User: An arginine on a strand of my target, a PH domain-containing protein from Bacillaceae, faces a cluster of acidic side chains on a 78-residue minibinder. How do the two fit together?

Target: MVEVKKTMRFTFFEEVEVPQELYTMLIEGEKAEVAYKTVRDVAVVTNKRIMIADRQGITGEKLEVYTIPFKSIILYSSENGGALDIDAELELWTKVGKLKLSLNKKVDIRKLDRLIATNIL

Starting binder: SLEELIKFFKLMGDFYKHVKEKIKKIKNPKRRKELEKLLERYRRAIEAGDVKLTRRLADEVYDLLNEIEDEEEEAEEQ

Predicted structure:
Amino acid sequence: MVEVKKTMRFTFFEEVEVPQELYTMLIEGEKAEVAYKTVRDVAVVTNKRIMIADRQGITGEKLEVYTIPFKSIILYSSENGGALDIDAELELWTKVGKLKLSLNKKVDIRKLDRLIATNIL
Amino acid sequence: SLEELIKFFKLMGDFYKHVKEKIKKIKNPKRRKELEKLLERYRRAIEAGDVKLTRRLADEVYDLLNEIEDEEEEAEEQ
């Protein structure tokens, strides 16, 4: 049996406030560290996971929330955008597939990198 | 509200710029042309202030870009 792993791709455009809807989904002992605006909703990085909300439907009536536990990450890499306007990228390999995050220049990659490293190491 | 519309179109513009940069890295010229054509329709929807069309085209651009990147990632692994 051949299983095709799909790469999930998201772009973080800027830091935003944690949406109330996602904030209420946090569990005991979980703290939201930062939230980022994506093209279709928001991502939240906590001390336990990366939550990516993906709003779907013509009026945005359907909300899917992906949870990527830090414990599921087995390999992590980052690529600087280099000089000028090139976006930075982070790659996170999980047991079920790869997550690629493109970071707009407005996003502090060092802050995000430290948050991820702190929670997987 | 007017504030929400302004934020929406600012985000849609940021996404447009993101895809413009991604297009530069697409190696397959046929697929690059396909995305460029879709992106031009997206740009025009933004300029027209058409919320419903812009949202739909953003989804289409997002899906097509992901499809192309999947194809090129698979080719690179071989």

Advisor: Every structure and outcome here comes from computation, not experiment. That arginine, Arg9, forms salt bridges with Glu69, Asp70 and Glu73 on binder helix 3, whose Asp59 pairs with target Arg40. On helix 1, Leu11 and Phe15 cover target Phe13 and Val39.

User: What happens with threonine in place of the binder's Arg55, proline in place of Asp59 and glutamine in place of Glu69?

Advisor: This variant is computed to be strongly unfavorable. No reliable pose emerges. Two salt-bridging acids disappear, and proline may distort helix 3.

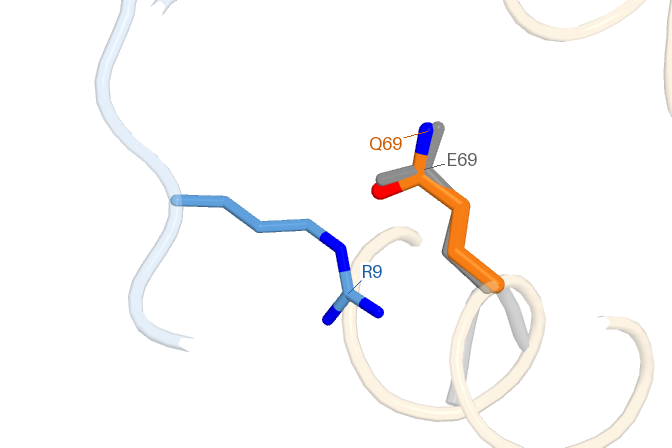
Glutamine in place of Glu69, overlaid on the earlier pose near target Arg9, with the old side chain gray, the new orange and target residues blue. Each close-up shows one of several predicted models, with close polar atoms joined by dashes; only those that persist from model to model count as bonds in the text.

User: And phenylalanine in place of His18, with glutamine in place of both Lys22 and Arg55?

Advisor: The modelled interface deteriorates sharply, leaving the binder's placement uncertain. Losing His18's hydrogen bond to target Thr11 or Lys22's salt bridge to target Glu89 might contribute, but neither is isolated.

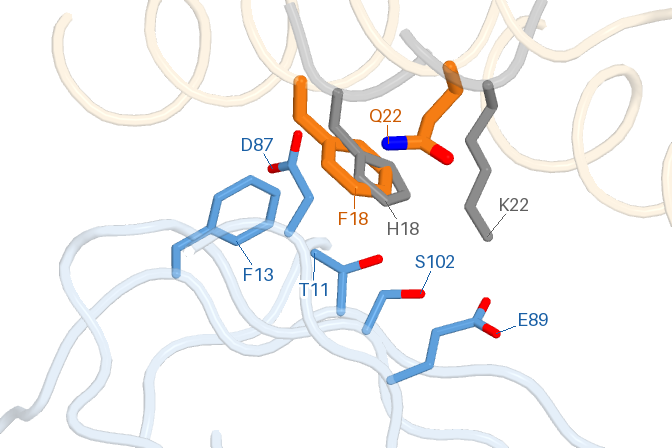
Phenylalanine in place of His18 and glutamine in place of Lys22, near target Thr11 and Glu89.

User: What about tyrosine in place of Asp14 and histidine in place of Glu73?

Advisor: These are predicted to destabilize the complex greatly. There is no dependable pose, perhaps because the original acids paired with target Lys106, Arg9 and Lys98. The starting design remains the running best.

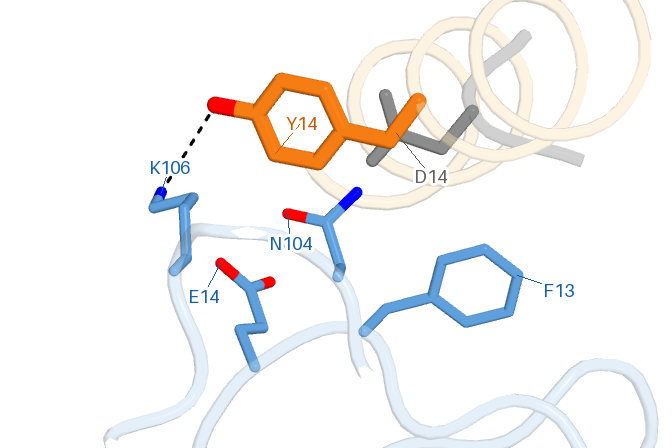
Tyrosine in place of Asp14, near target Phe13 and Lys106.

User: Isoleucine in place of Phe15, aspartate in place of Tyr62 and methionine in place of Glu69?

Advisor: The modelled interface improves, making this the running best. Ile15 still touches target Phe13 and Val39. Asp62 keeps Val39 but gives up tyrosine's contacts with target Arg9 and Arg40. Met69 rests against Arg9, trading a salt bridge for a backbone hydrogen bond. Elsewhere, binder Arg55 bonds to Val39's backbone and binder Asp59 settles against Arg40. Smaller side chains may allow a closer fit, though no single substitution can be credited.

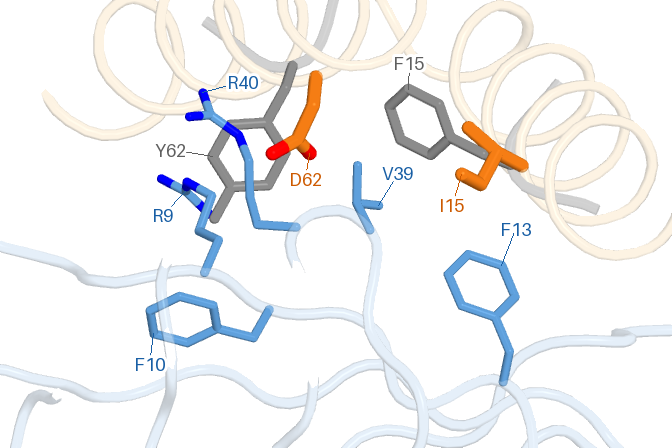
Aspartate in place of Tyr62 and isoleucine in place of Phe15, near target Phe13, Val39 and Arg40.

User: How about tyrosine in place of His18 and glutamine in place of Asp59?

Advisor: The pair is computed to be highly unfavorable. Tyr18 adds a hydrogen bond to target Asp87, and Gln59 one to target Arg55's backbone. However, position 59's salt bridge to target Arg40 and binder Arg55's bond to target Val39 vanish, possibly outweighing those gains and new salt bridges elsewhere.

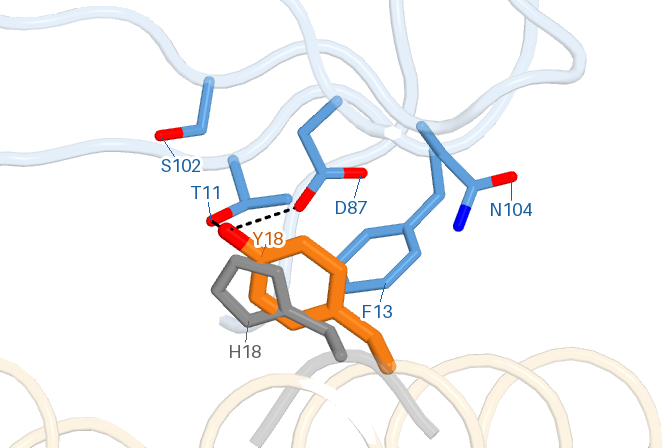
Tyrosine in place of His18, near target Thr11, Phe13 and Asp87.

User: Leucine in place of Ile15, glutamine in place of Lys22 and tryptophan in place of Glu77?

Advisor: The modelled interface deteriorates severely. Leu15 keeps the same partners, and position 77 makes no lasting contact either way. Suspicion falls on Gln22, which loses the salt bridge to target Glu89, although binder His18 also leaves target Phe13.

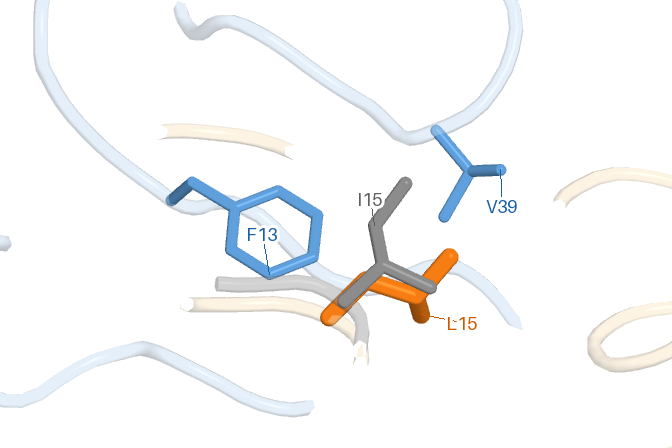
Leucine in place of Ile15, near target Phe13 and Val39.

User: What does isoleucine in place of Ala58 do, with phenylalanine in place of Met69?

Advisor: Together they are predicted to destabilize the complex. Position 58 still only grazes target Val39. Phe69 loses the backbone hydrogen bond to target Arg9, while binder Asp14, Arg55 and Asn66 also shed contacts, suggesting that added bulk shifts the binder.

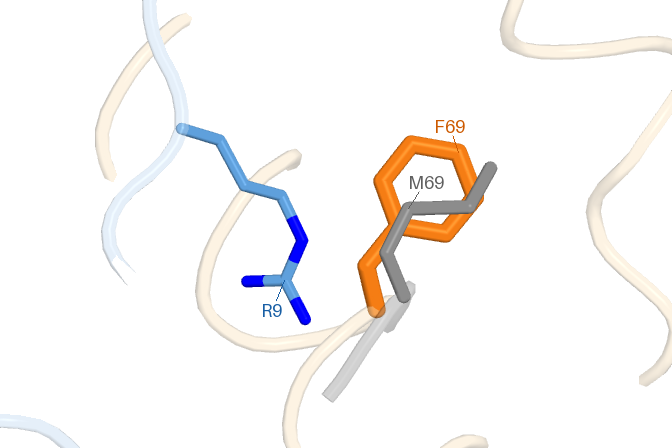
Phenylalanine in place of Met69, near target Arg9.

User: And alanine in place of Asp59, Asp62 and Asp70?

Advisor: That is computed to be very unfavorable, with no credible docking arrangement. The aspartates met target Arg40, Val39 and Arg9, respectively, and losing charge opposite both arginines is a plausible cause.

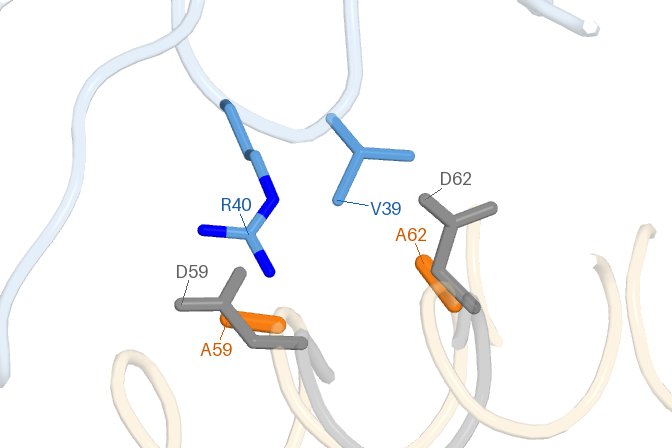
Alanine in place of Asp59 and Asp62, near target Val39 and Arg40.

User: Glutamine in place of Glu21, glutamate in place of Asp59 and glycine in place of Asp63?

Advisor: The modelled interface deteriorates. Glu59 preserves its salt bridge to target Arg40, but Gly63 loses its own and may loosen the helix. Gln21 leaves target Ile86, and binder Arg55 releases target Val39.

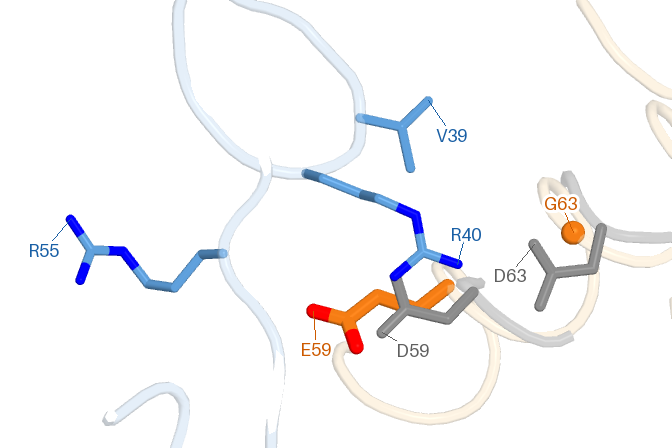
Glutamate in place of Asp59 and glycine in place of Asp63, near target Arg40.

User: What about glutamine in place of Glu73 and arginine in place of Glu77?

Advisor: This variant is predicted to destabilize the complex. Gln73 hydrogen-bonds to target Thr7 and Arg9 but forfeits the salt bridges to target Arg9 and Lys98. Arg77 brings positive charge near that lysine, probably adding repulsion.

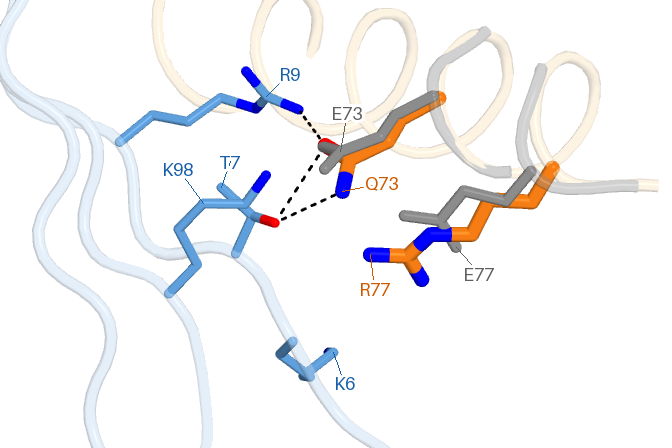
Glutamine in place of Glu73 and arginine in place of Glu77, near target Arg9 and Lys98.

User: Phenylalanine in place of Leu11, arginine in place of Glu21 and alanine in place of Met69?

Advisor: The combination is computed to be favorable and becomes the running best. Phe11 keeps target Phe13 and Lys37 while reaching Thr38. Arg21 swaps contact with target Ile86 for a salt bridge to neighboring Asp87. Ala69 retains both the packing and the backbone hydrogen bond with target Arg9, so a long side chain seems unnecessary there.

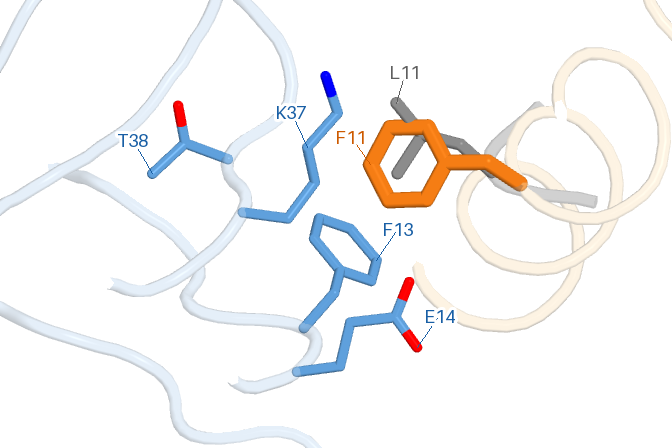
Phenylalanine in place of Leu11, near target Phe13, Lys37 and Thr38.

User: Aspartate in place of Phe11, glutamate in place of Asp59 and leucine in place of Asp62?

Advisor: These are predicted to destabilize the complex severely, and no trustworthy pose results. A charged group probably suits the surface around target Phe13 poorly, though the helix 3 substitutions could also contribute.

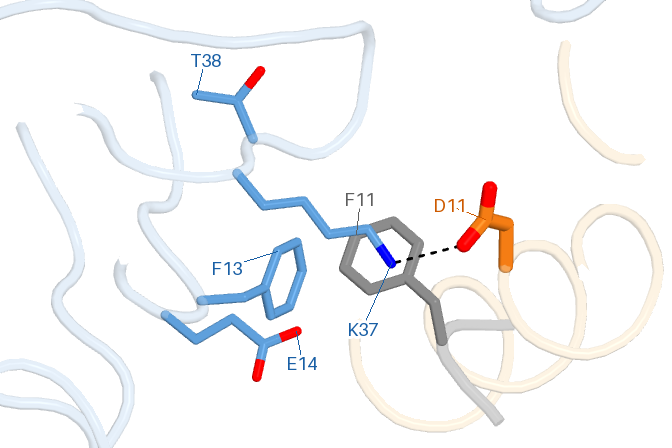
Aspartate in place of Phe11, near target Phe13 and Glu14.

User: How does isoleucine in place of Phe11 fare, with glutamate in place of Asp70?

Advisor: The variant is computed to be unfavorable. Ile11 touches target Glu14 and Lys37 but loses Phe13 and Thr38. Glu70 keeps its salt bridge and adds contacts with target Lys6 and Thr7, so the missing ring is the likelier cause.

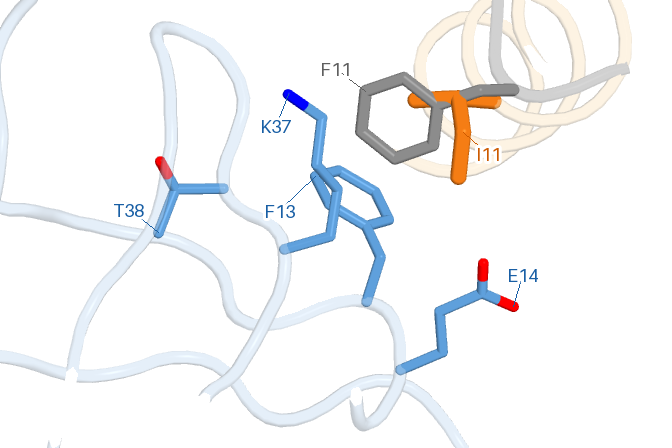
Isoleucine in place of Phe11, near target Phe13, Glu14 and Lys37.

User: Tyrosine in place of His18, tryptophan in place of Asp63 and glutamine in place of Asp70?

Advisor: The modelled interface holds about level. Salt bridges from binder positions 22, 63 and 70 disappear, and Tyr18 leans against target Asp87 instead of hydrogen-bonding to it. New hydrogen bonds, from Gln70 to target Thr7 and Arg9 and from binder Asn66 to Arg9, may compensate. The running best stays.

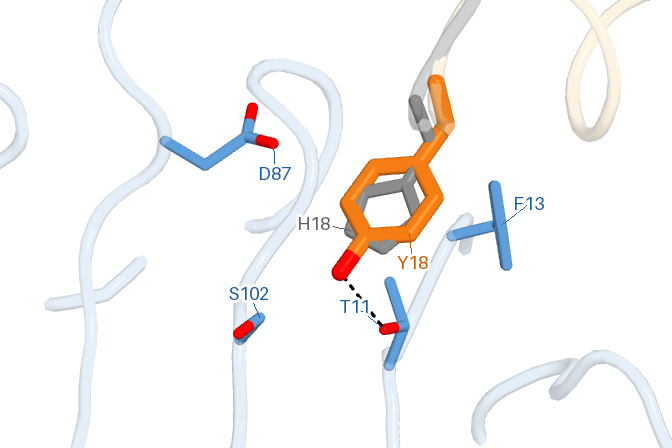
Tyrosine in place of His18, near target Thr11, Phe13 and Asp87.

User: And arginine in place of Lys30, with threonine in place of Asp70?

Advisor: This is computed to be roughly neutral and is not carried forward. Position 30 has no steady partner, and binder Phe11 gains contact with target Val39. Thr70 hydrogen-bonds to target Arg9, apparently an adequate replacement for the salt bridge.

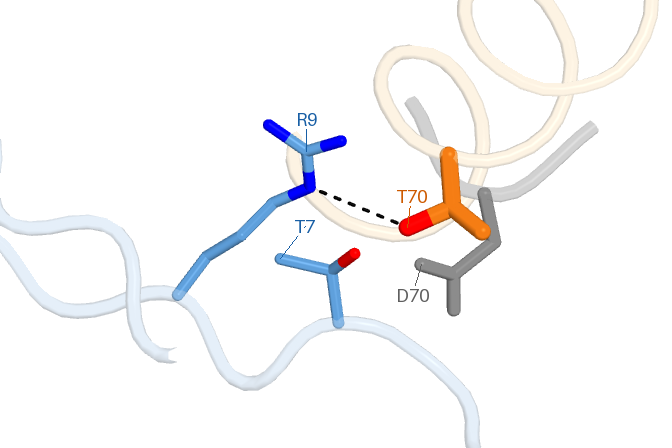
Threonine in place of Asp70, near target Thr7 and Arg9.

User: What about phenylalanine in place of His18 and glutamate in place of Asp59?

Advisor: The pair is predicted to stabilize the complex and is carried forward. Phe18 gives up histidine's hydrogen bonds but lies against target Thr11, Phe13, Asp87 and Asn104, while Glu59 holds target Arg40. Binder Arg21 gains contacts with target Asn104 and Lys105, though binder Phe11, Ile15 and Arg55 lose some. Broader packing may explain the gain. The earlier, unfavorable Phe18 variant had a different background and lacked binder Lys22 and Arg55, so context appears to matter.

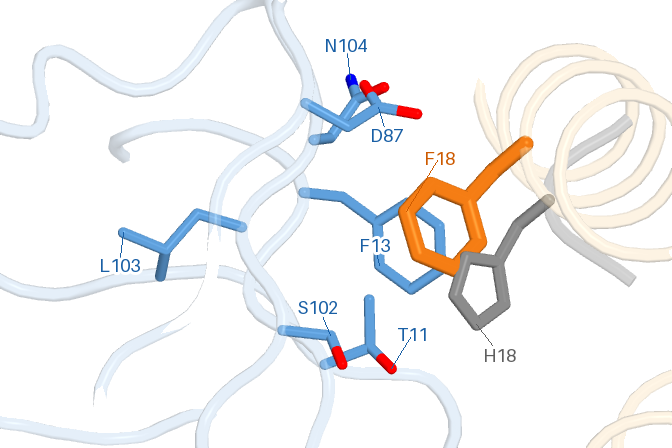
Phenylalanine in place of His18, near target Thr11, Phe13, Asp87 and Asn104.

User: Which design is best overall?

Advisor: That last variant, computed to be far more favorable than the start, with a confidently modelled interface. It carries Phe11, Ile15, Phe18, Arg21, Glu59, Asp62 and Ala69.

Final binder: SLEELIKFFKFMGDIYKFVKRKIKKIKNPKRRKELEKLLERYRRAIEAGDVKLTRRLAEEVDDLLNEIADEEEEAEEQ

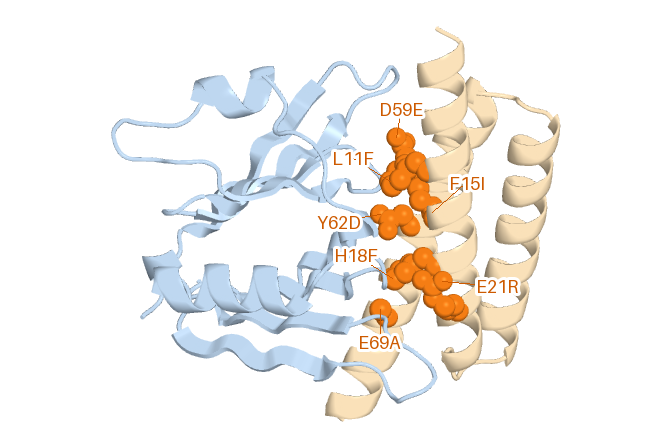
The final complex, with the target pale blue, the binder pale orange and side chains differing from the start as orange spheres.

User: So what does this target want from a binder?

Advisor: On helix 1, the predictions favor nonpolar side chains around target Phe13: phenylalanine at 11 and 18, with isoleucine at 15. Around them, binder Asp14, Arg21 and Lys22 complement target Lys106, Asp87 and Glu89.

On helix 3, they favor acids at 59 and 73, facing target Arg40, Arg9 and Lys98. Aspartate fits at 62, alanine suffices at 69, and 70 tolerates neutral hydrogen-bonding side chains.

They disfavor variants that remove the ring at 11, neutralize 14, 22, 59 or 73, put proline or glycine into helix 3, or add positive charge near target Lys98. Because substitutions always come in groups, each of these preferences remains an inference.